# Mutating a nanobody against ribosomal protein uL29

The starting design is a 122-residue nanobody that sits against a largely helical surface of bacterial uL29, a protein of the large ribosomal subunit.

Target sequence: MKKSEVHKMSDAEMTEEVARLRKQLFELKCQAVTEKIENPRQLGNIKRDIARILTEQRQRQLQESK

Starting design: QVQLQESGGGLVQPGGSLTLSCAASGYTSRGLISGWFRQAPGKENEGVAAIETGDGLATYADSVKGRFTISRDNAKDTVYLRMNSLKPEDTAIYYCASGRRDRYSGRKEHYWGQGTQVTVSS

Here is the predicted structure of the unmutated complex.
Amino acid sequence: MKKSEVHKMSDAEMTEEVARLRKQLFELKCQAVTEKIENPRQLGNIKRDIARILTEQRQRQLQESK
Amino acid sequence: QVQLQESGGGLVQPGGSLTLSCAASGYTSRGLISGWFRQAPGKENEGVAAIETGDGLATYADSVKGRFTISRDNAKDTVYLRMNSLKPEDTAIYYCASGRRDRYSGRKEHYWGQGTQVTVSS
Repeated sequence: MKKSEVHKMSDAEMTEEVARLRKQLFELKCQAVTEKIENPRQLGNIKRDIARILTEQRQRQLQESK
Repeated sequence: QVQLQESGGGLVQPGGSLTLSCAASGYTSRGLISGWFRQAPGKENEGVAAIETGDGLATYADSVKGRFTISRDNAKDTVYLRMNSLKPEDTAIYYCASGRRDRYSGRKEHYWGQGTQVTVSS
């Protein structure tokens, strides 16, 4: 997910996307435990996307409180 | 040599609670992904919850979300599964498993416990 796409998301869309990504992360973590080696790049990408959305949410909260 | 030992299983009534423990020995927990899996009679093994050391992101199957909590005690190298609001459908053998999230060729990166029975019945 691109940074520009995150900036265009509503607060509700960001909350829903984080929930979707956390579910996907669960599935990949289970695969990593049960299979020998899978998708290490994908795990990192999902974590980075979650972090990008959480950062945008925090930035909006800080701007709102000004 | 890494060993995983589950404990805490047993018989409990519907609506009850149990806490499972998975103690690890023989390695450091750096970069480790740990999970709980279960197998009910006649069903395939399914993931229940998973957690990675250091990322702080506990994750769950939809069927247990809101009822189960996975956590880690880093000082004891122990992973817990707190199970609340237990249902008969939660009856299964519960397995603790651990591996690393990165690609590896060695089998030392994927470890399973022997399983502990959880039975939810009146």

Numbering runs sequentially along each chain. The binder's CDR2 meets target Leu25, Phe26, Lys29 and Lys47. Its CDR1 and framework cover target Val33 and Thr34, while CDR3 reaches target Glu35 and Leu43.

All structures and binding changes here are computed by a model, not measured. Each mutant is made from and compared with the parent sequence, meaning the best binder so far.

## 1. E109Y

Q: Binder Glu109, in CDR3, has no stable target contact. What does E109Y do to complex formation?

A: Complex formation is predicted to be disfavoured. The mutant cannot be placed reliably, and the contacts do not explain why.

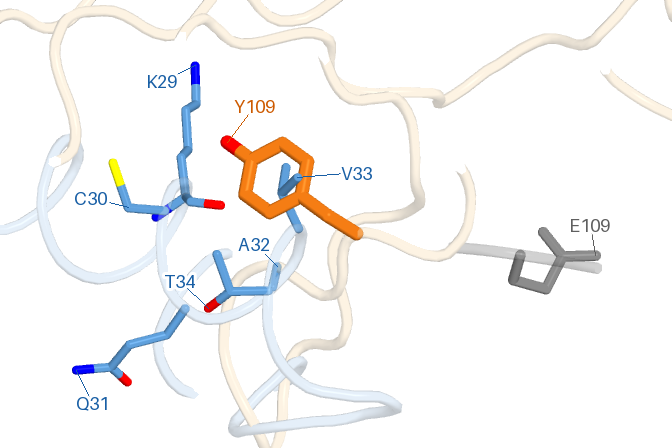
E109Y near target Lys29 to Thr34, with the old side chain gray, the new one orange and target residues blue. These views use one predicted model apiece and draw its polar contacts as dashes; the text goes by what most predictions agree on, which may be fewer bonds.

## 2. H110N

Q: Binder His110, in CDR3, hydrogen-bonds to the backbone of target Val33 and rests against Glu35. What is the verdict on H110N?

A: Neutral, by prediction, so the parent sequence stays. Asn110 only grazes target Val33 and Thr34, suggesting that the histidine ring is dispensable.

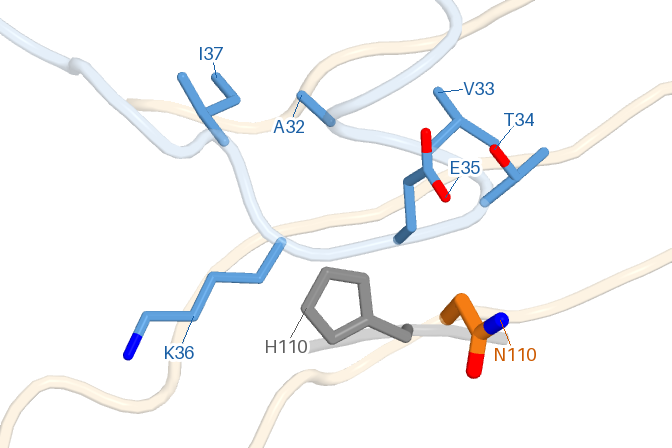
H110N beside target Ala32 to Ile37.

## 3. K108L

Q: Binder Lys108, in CDR3, has no lasting partner on the target. How is binding affected by K108L?

A: Negatively, the model predicts. No dependable binding arrangement emerges, leaving the cost of replacing this charge unexplained.

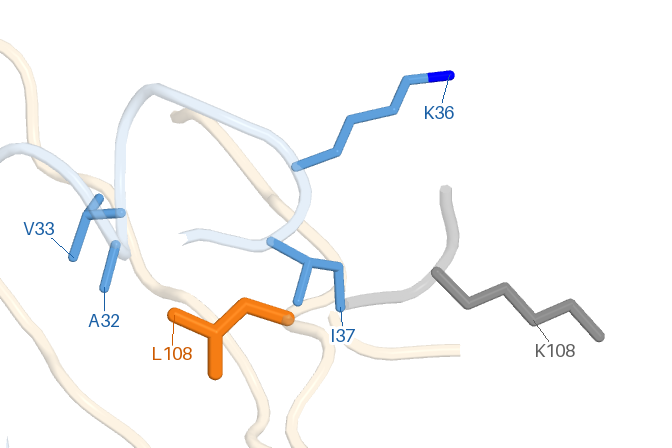
K108L with target Ala32, Val33, Lys36 and Ile37.

## 4. S29Y/R100F/E109Y

Q: Binder Arg100 (CDR3) brushes target Ala32, while binder Ser29 (CDR1) and Glu109 lack consistent contacts. Would S29Y/R100F/E109Y compromise the binder's hold?

A: Yes, the hold is expected to weaken, and the pose is uncertain. E109Y is unfavourable alone, so the other two aromatics cannot be judged.

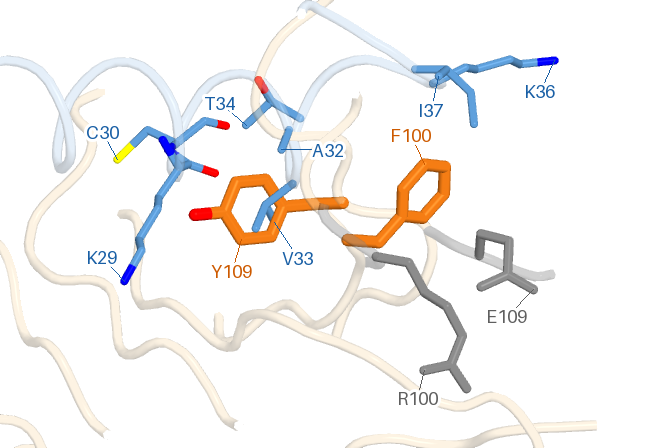
E109Y and R100F near target Lys29, Val33 and Lys36.

## 5. A50W/E52Q/L57D

Q: In CDR2, binder Ala50 touches target Lys29, binder Glu52 forms a salt bridge with target Lys47, and binder Leu57 contacts target Leu25 and makes a backbone hydrogen bond to Lys29. Following A50W/E52Q/L57D, how does the mutant compare with the parent sequence?

A: It is predicted to bind worse, with no trustworthy pose. Crowding by tryptophan or loss of the salt bridge could contribute, but this mutant cannot separate the three mutations.

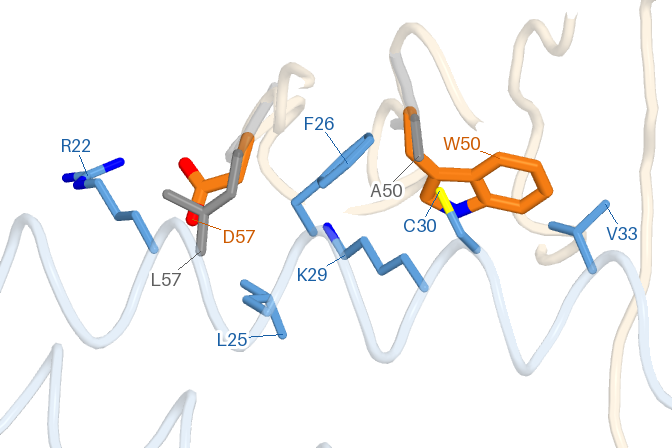
A50W and L57D with target Arg22, Leu25, Phe26 and Lys29.

## 6. G99L

Q: Binder Gly99, in CDR3, skims target Val33. If only mutants that improve binding are worth making, does G99L qualify?

A: It does not; predicted binding is flat. Leu99 lightly touches target Ala32, Val33 and Glu38. Elsewhere, contacts with target Lys29 are both gained and lost, which may cancel out.

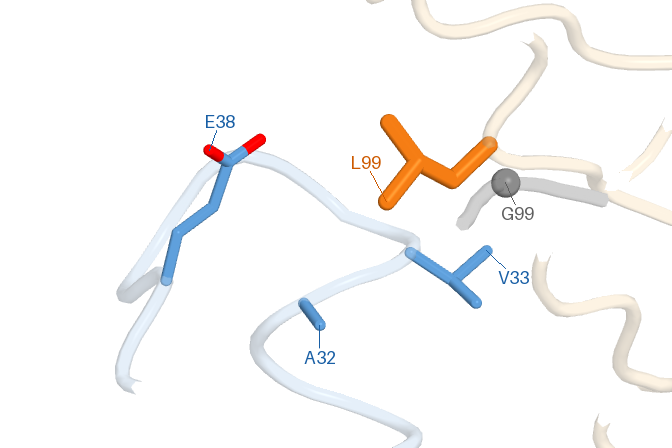
G99L with target Ala32, Val33 and Glu38.

## 7. Y104V/S105M/H110R

Q: In CDR3, binder Tyr104 and Ser105 lack stable contacts, while His110 meets target Val33 and Glu35. What does Y104V/S105M/H110R do to complex formation?

A: It is predicted to be disfavoured. The model finds no convincing placement, and no single mutation can be blamed.

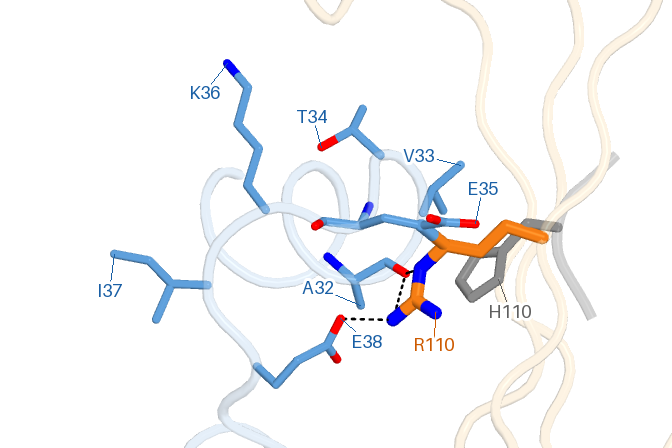
H110R beside target Ala32 to Glu38.

## 8. R101Y

Q: Binder Arg101, in CDR3, lies against target Leu43, close to the like charge of target Lys47. What is the verdict on R101Y?

A: Neutral in the model. Tyr101 rests on target Ile37 and Pro40 instead, apparently an even trade despite removing the charge repulsion.

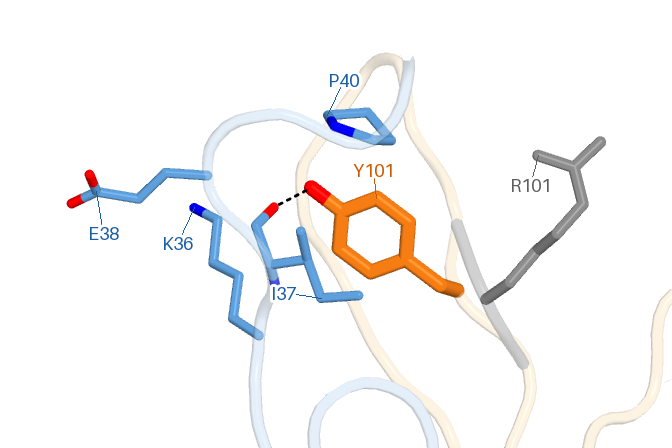
R101Y with target Lys36, Ile37, Glu38 and Pro40.

## 9. E52W/R103P/S105Q

Q: Binder Glu52 pairs with target Lys47, while CDR3's Arg103 and Ser105 have no regular target partners. How is binding affected by E52W/R103P/S105Q?

A: Negatively, by prediction, and no reliable pose emerges. Losing the salt bridge is one plausible cause, though proline could also distort CDR3. The starting design remains the parent sequence.

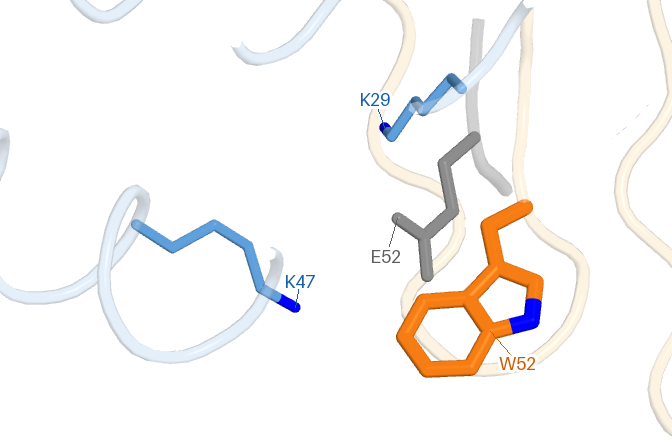
E52W with target Lys29 and Lys47.

## 10. L57D

Q: Binder Leu57 leans on target Leu25 and makes a backbone hydrogen bond to target Lys29. Would L57D alone compromise the binder's hold?

A: Unlikely; the hold is predicted to tighten, and L57D is carried forward. Asp57 keeps the hydrogen bond, adds a salt bridge to target Lys29 and touches Lys47. Binder Glu52 also takes over binder Asp55's bridge to target Lys29. An acid seems to suit this basic patch, which points to A50W, E52Q or both as the problem in mutant 5.

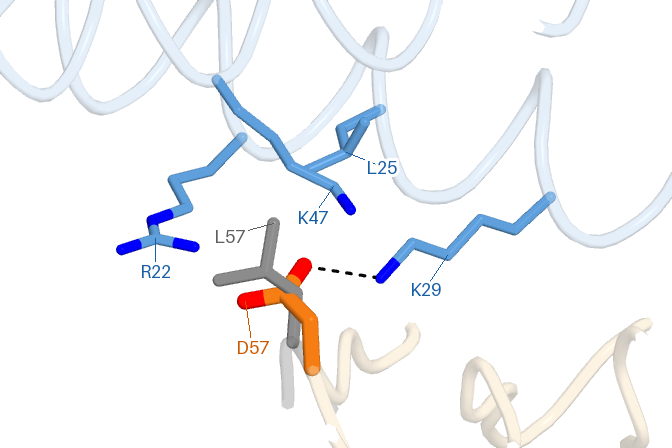
L57D with target Arg22, Leu25, Lys29 and Lys47.

## 11. T59I

Q: Binder Thr59, in CDR2, sits against target Leu25, Phe26 and Lys29. Following T59I, how does the mutant compare with the parent sequence?

A: It is predicted to bind worse. Ile59 keeps the same neighbours, but binder Ala50 and Glu52 lose packing against target Lys29, and binder Asp55 loses its bridge to target Lys47. The larger, nonpolar side chain may unsettle CDR2.

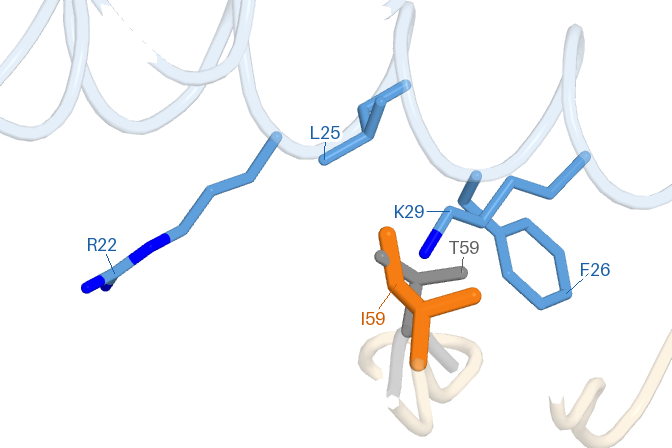
T59I with target Arg22, Leu25, Phe26 and Lys29.

## 12. T59D

Q: Binder Thr59 still contacts target Leu25, Phe26 and Lys29. With a budget only for improved binders, does T59D qualify?

A: It does; predicted binding rises, and T59D joins the parent sequence. Asp59 keeps those contacts and forms salt bridges with target Arg22 and Lys29. These probably outweigh binder His110's lost packing against target Val33.

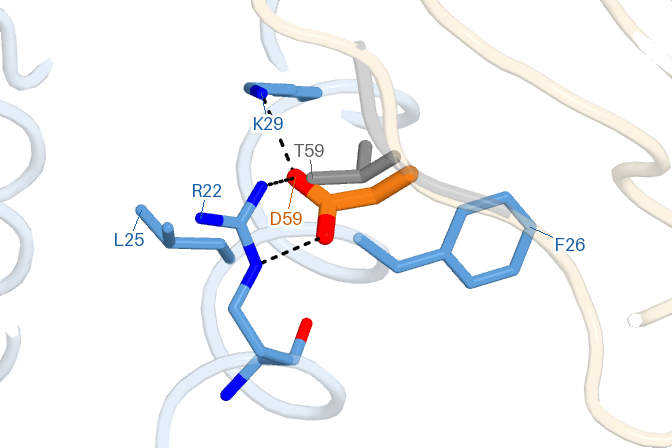
T59D with target Arg22, Leu25, Phe26 and Lys29.

## 13. S29F/G99L/H110N

Q: Binder Ser29 has no stable contact, and binder Gly99 grazes target Val33. Binder His110 now hydrogen-bonds to the backbone of target Val33 and Glu35 and lies against Glu35 and Lys36. What does S29F/G99L/H110N do to complex formation?

A: It is predicted to be favoured, and all three mutations are kept. Binder Leu99 nestles against target Ala32, Val33, Lys36 and Glu38. Binder Asn110 hydrogen-bonds to the backbone of target Val33 and Thr34 and touches Lys36, which gains a salt bridge with binder Glu109. Binder Phe29 finds no lasting partner.

G99L and H110N are each neutral in the starting design, so the gain may depend on their combination, the altered CDR2 or an indirect effect of S29F.

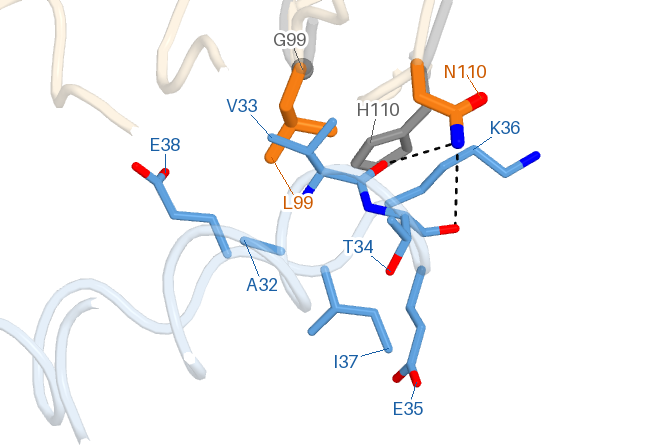
H110N and G99L beside target Ala32 to Glu38.

## 14. N110F

Q: Binder Asn110 hydrogen-bonds to the backbone of target Val33 and Thr34 and contacts Lys36. What is the verdict on N110F?

A: Strongly detrimental, by prediction. Phe110 presses against target Val33, Thr34 and Glu35, but the hydrogen bonds disappear, and binder Ile33, Ala58 and Leu99 also lose contacts. The target backbone here seems to need a polar partner more than a bulky nonpolar one.

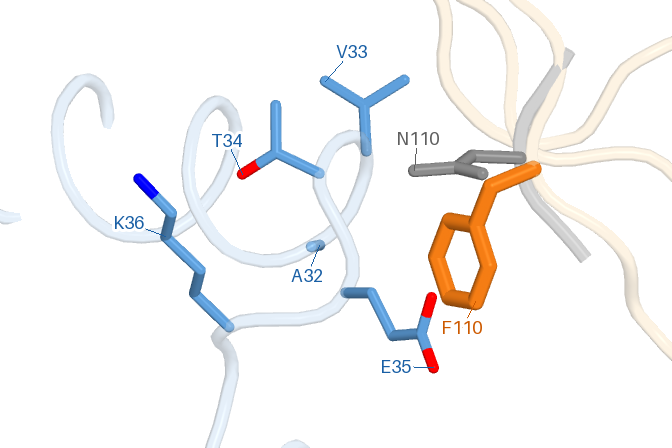
N110F beside target Ala32 to Lys36.

## 15. T53L/R107E/E109Y

Q: Binder Thr53 (CDR2) and Arg107 (CDR3) lack stable contacts, while binder Glu109 forms a salt bridge with target Lys36. How is binding affected by T53L/R107E/E109Y?

A: Hardly at all in the model, so the parent sequence stays. Binder Leu53 and Glu107 remain unengaged, and Tyr109 only brushes target Lys36. The bridge appears dispensable in this combination.

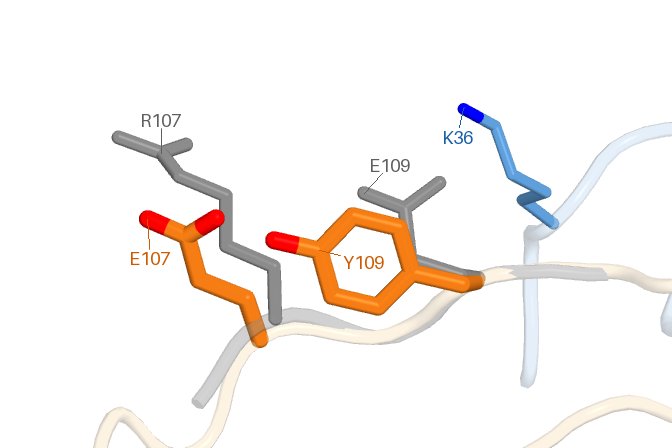
E109Y and R107E with target Lys36.

## 16. R100I/K108L/E109Y

Q: Binder Arg100 now has no consistent contact, while binder Lys108 and Glu109 form salt bridges with target Glu38 and Lys36, respectively. Would R100I/K108L/E109Y compromise the binder's hold?

A: Unlikely; the predicted hold stays about the same, and the mutations are not kept. Binder Ile100 is unengaged, Leu108 lies against target Ile37 and Glu38, and binder Tyr109 skims target Lys36. Binder Arg101 gains a bridge to target Glu38, perhaps offsetting the broken bridges and the hydrogen bonds lost at binder Ala58 and Asn110.

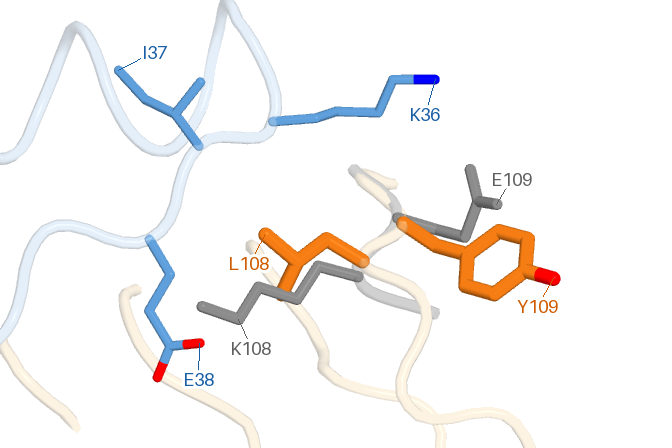
K108L and E109Y with target Lys36, Ile37 and Glu38.

## What this target wants

The best design is mutant 13, carrying S29F/L57D/T59D/G99L/H110N. It is predicted to bind far better than the starting design, with moderate confidence in the modelled interface.

Final design: QVQLQESGGGLVQPGGSLTLSCAASGYTFRGLISGWFRQAPGKENEGVAAIETGDGDADYADSVKGRFTISRDNAKDTVYLRMNSLKPEDTAIYYCASLRRDRYSGRKENYWGQGTQVTVSS

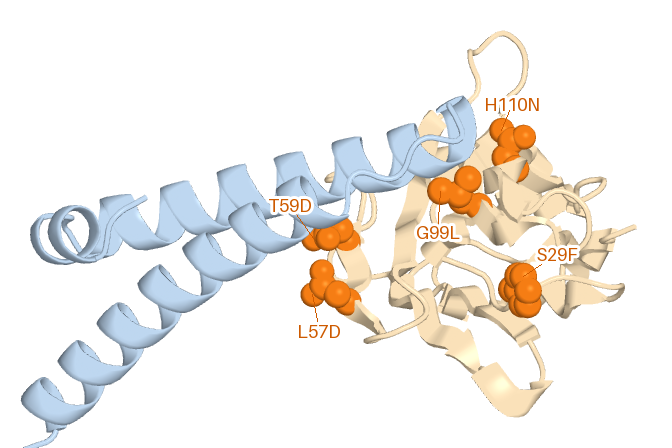
The final complex, with the target pale blue, the binder pale orange and side chains that differ from the start as orange spheres.

The predictions most clearly favour an acidic CDR2 facing target Arg22, Lys29 and Lys47. Binder Asp57 and Asp59 each help as single mutations, joining Glu52 and Asp55. Nonpolar binder residues Ile33, Phe37, Leu99 and Trp112 cover the area around target Val33 and Thr34, though of these only position 99 is varied. At binder position 110, the predictions favour a modestly sized polar side chain that can hydrogen-bond to the target backbone.

They disfavour isoleucine at binder position 59 and especially phenylalanine at 110. Replacing binder Ala50 or Glu52 also looks risky, although that evidence comes only from combined mutations. K108L and E109Y are unfavourable in the starting design and merely tolerated in later combinations, so the predictions favour leaving those positions charged.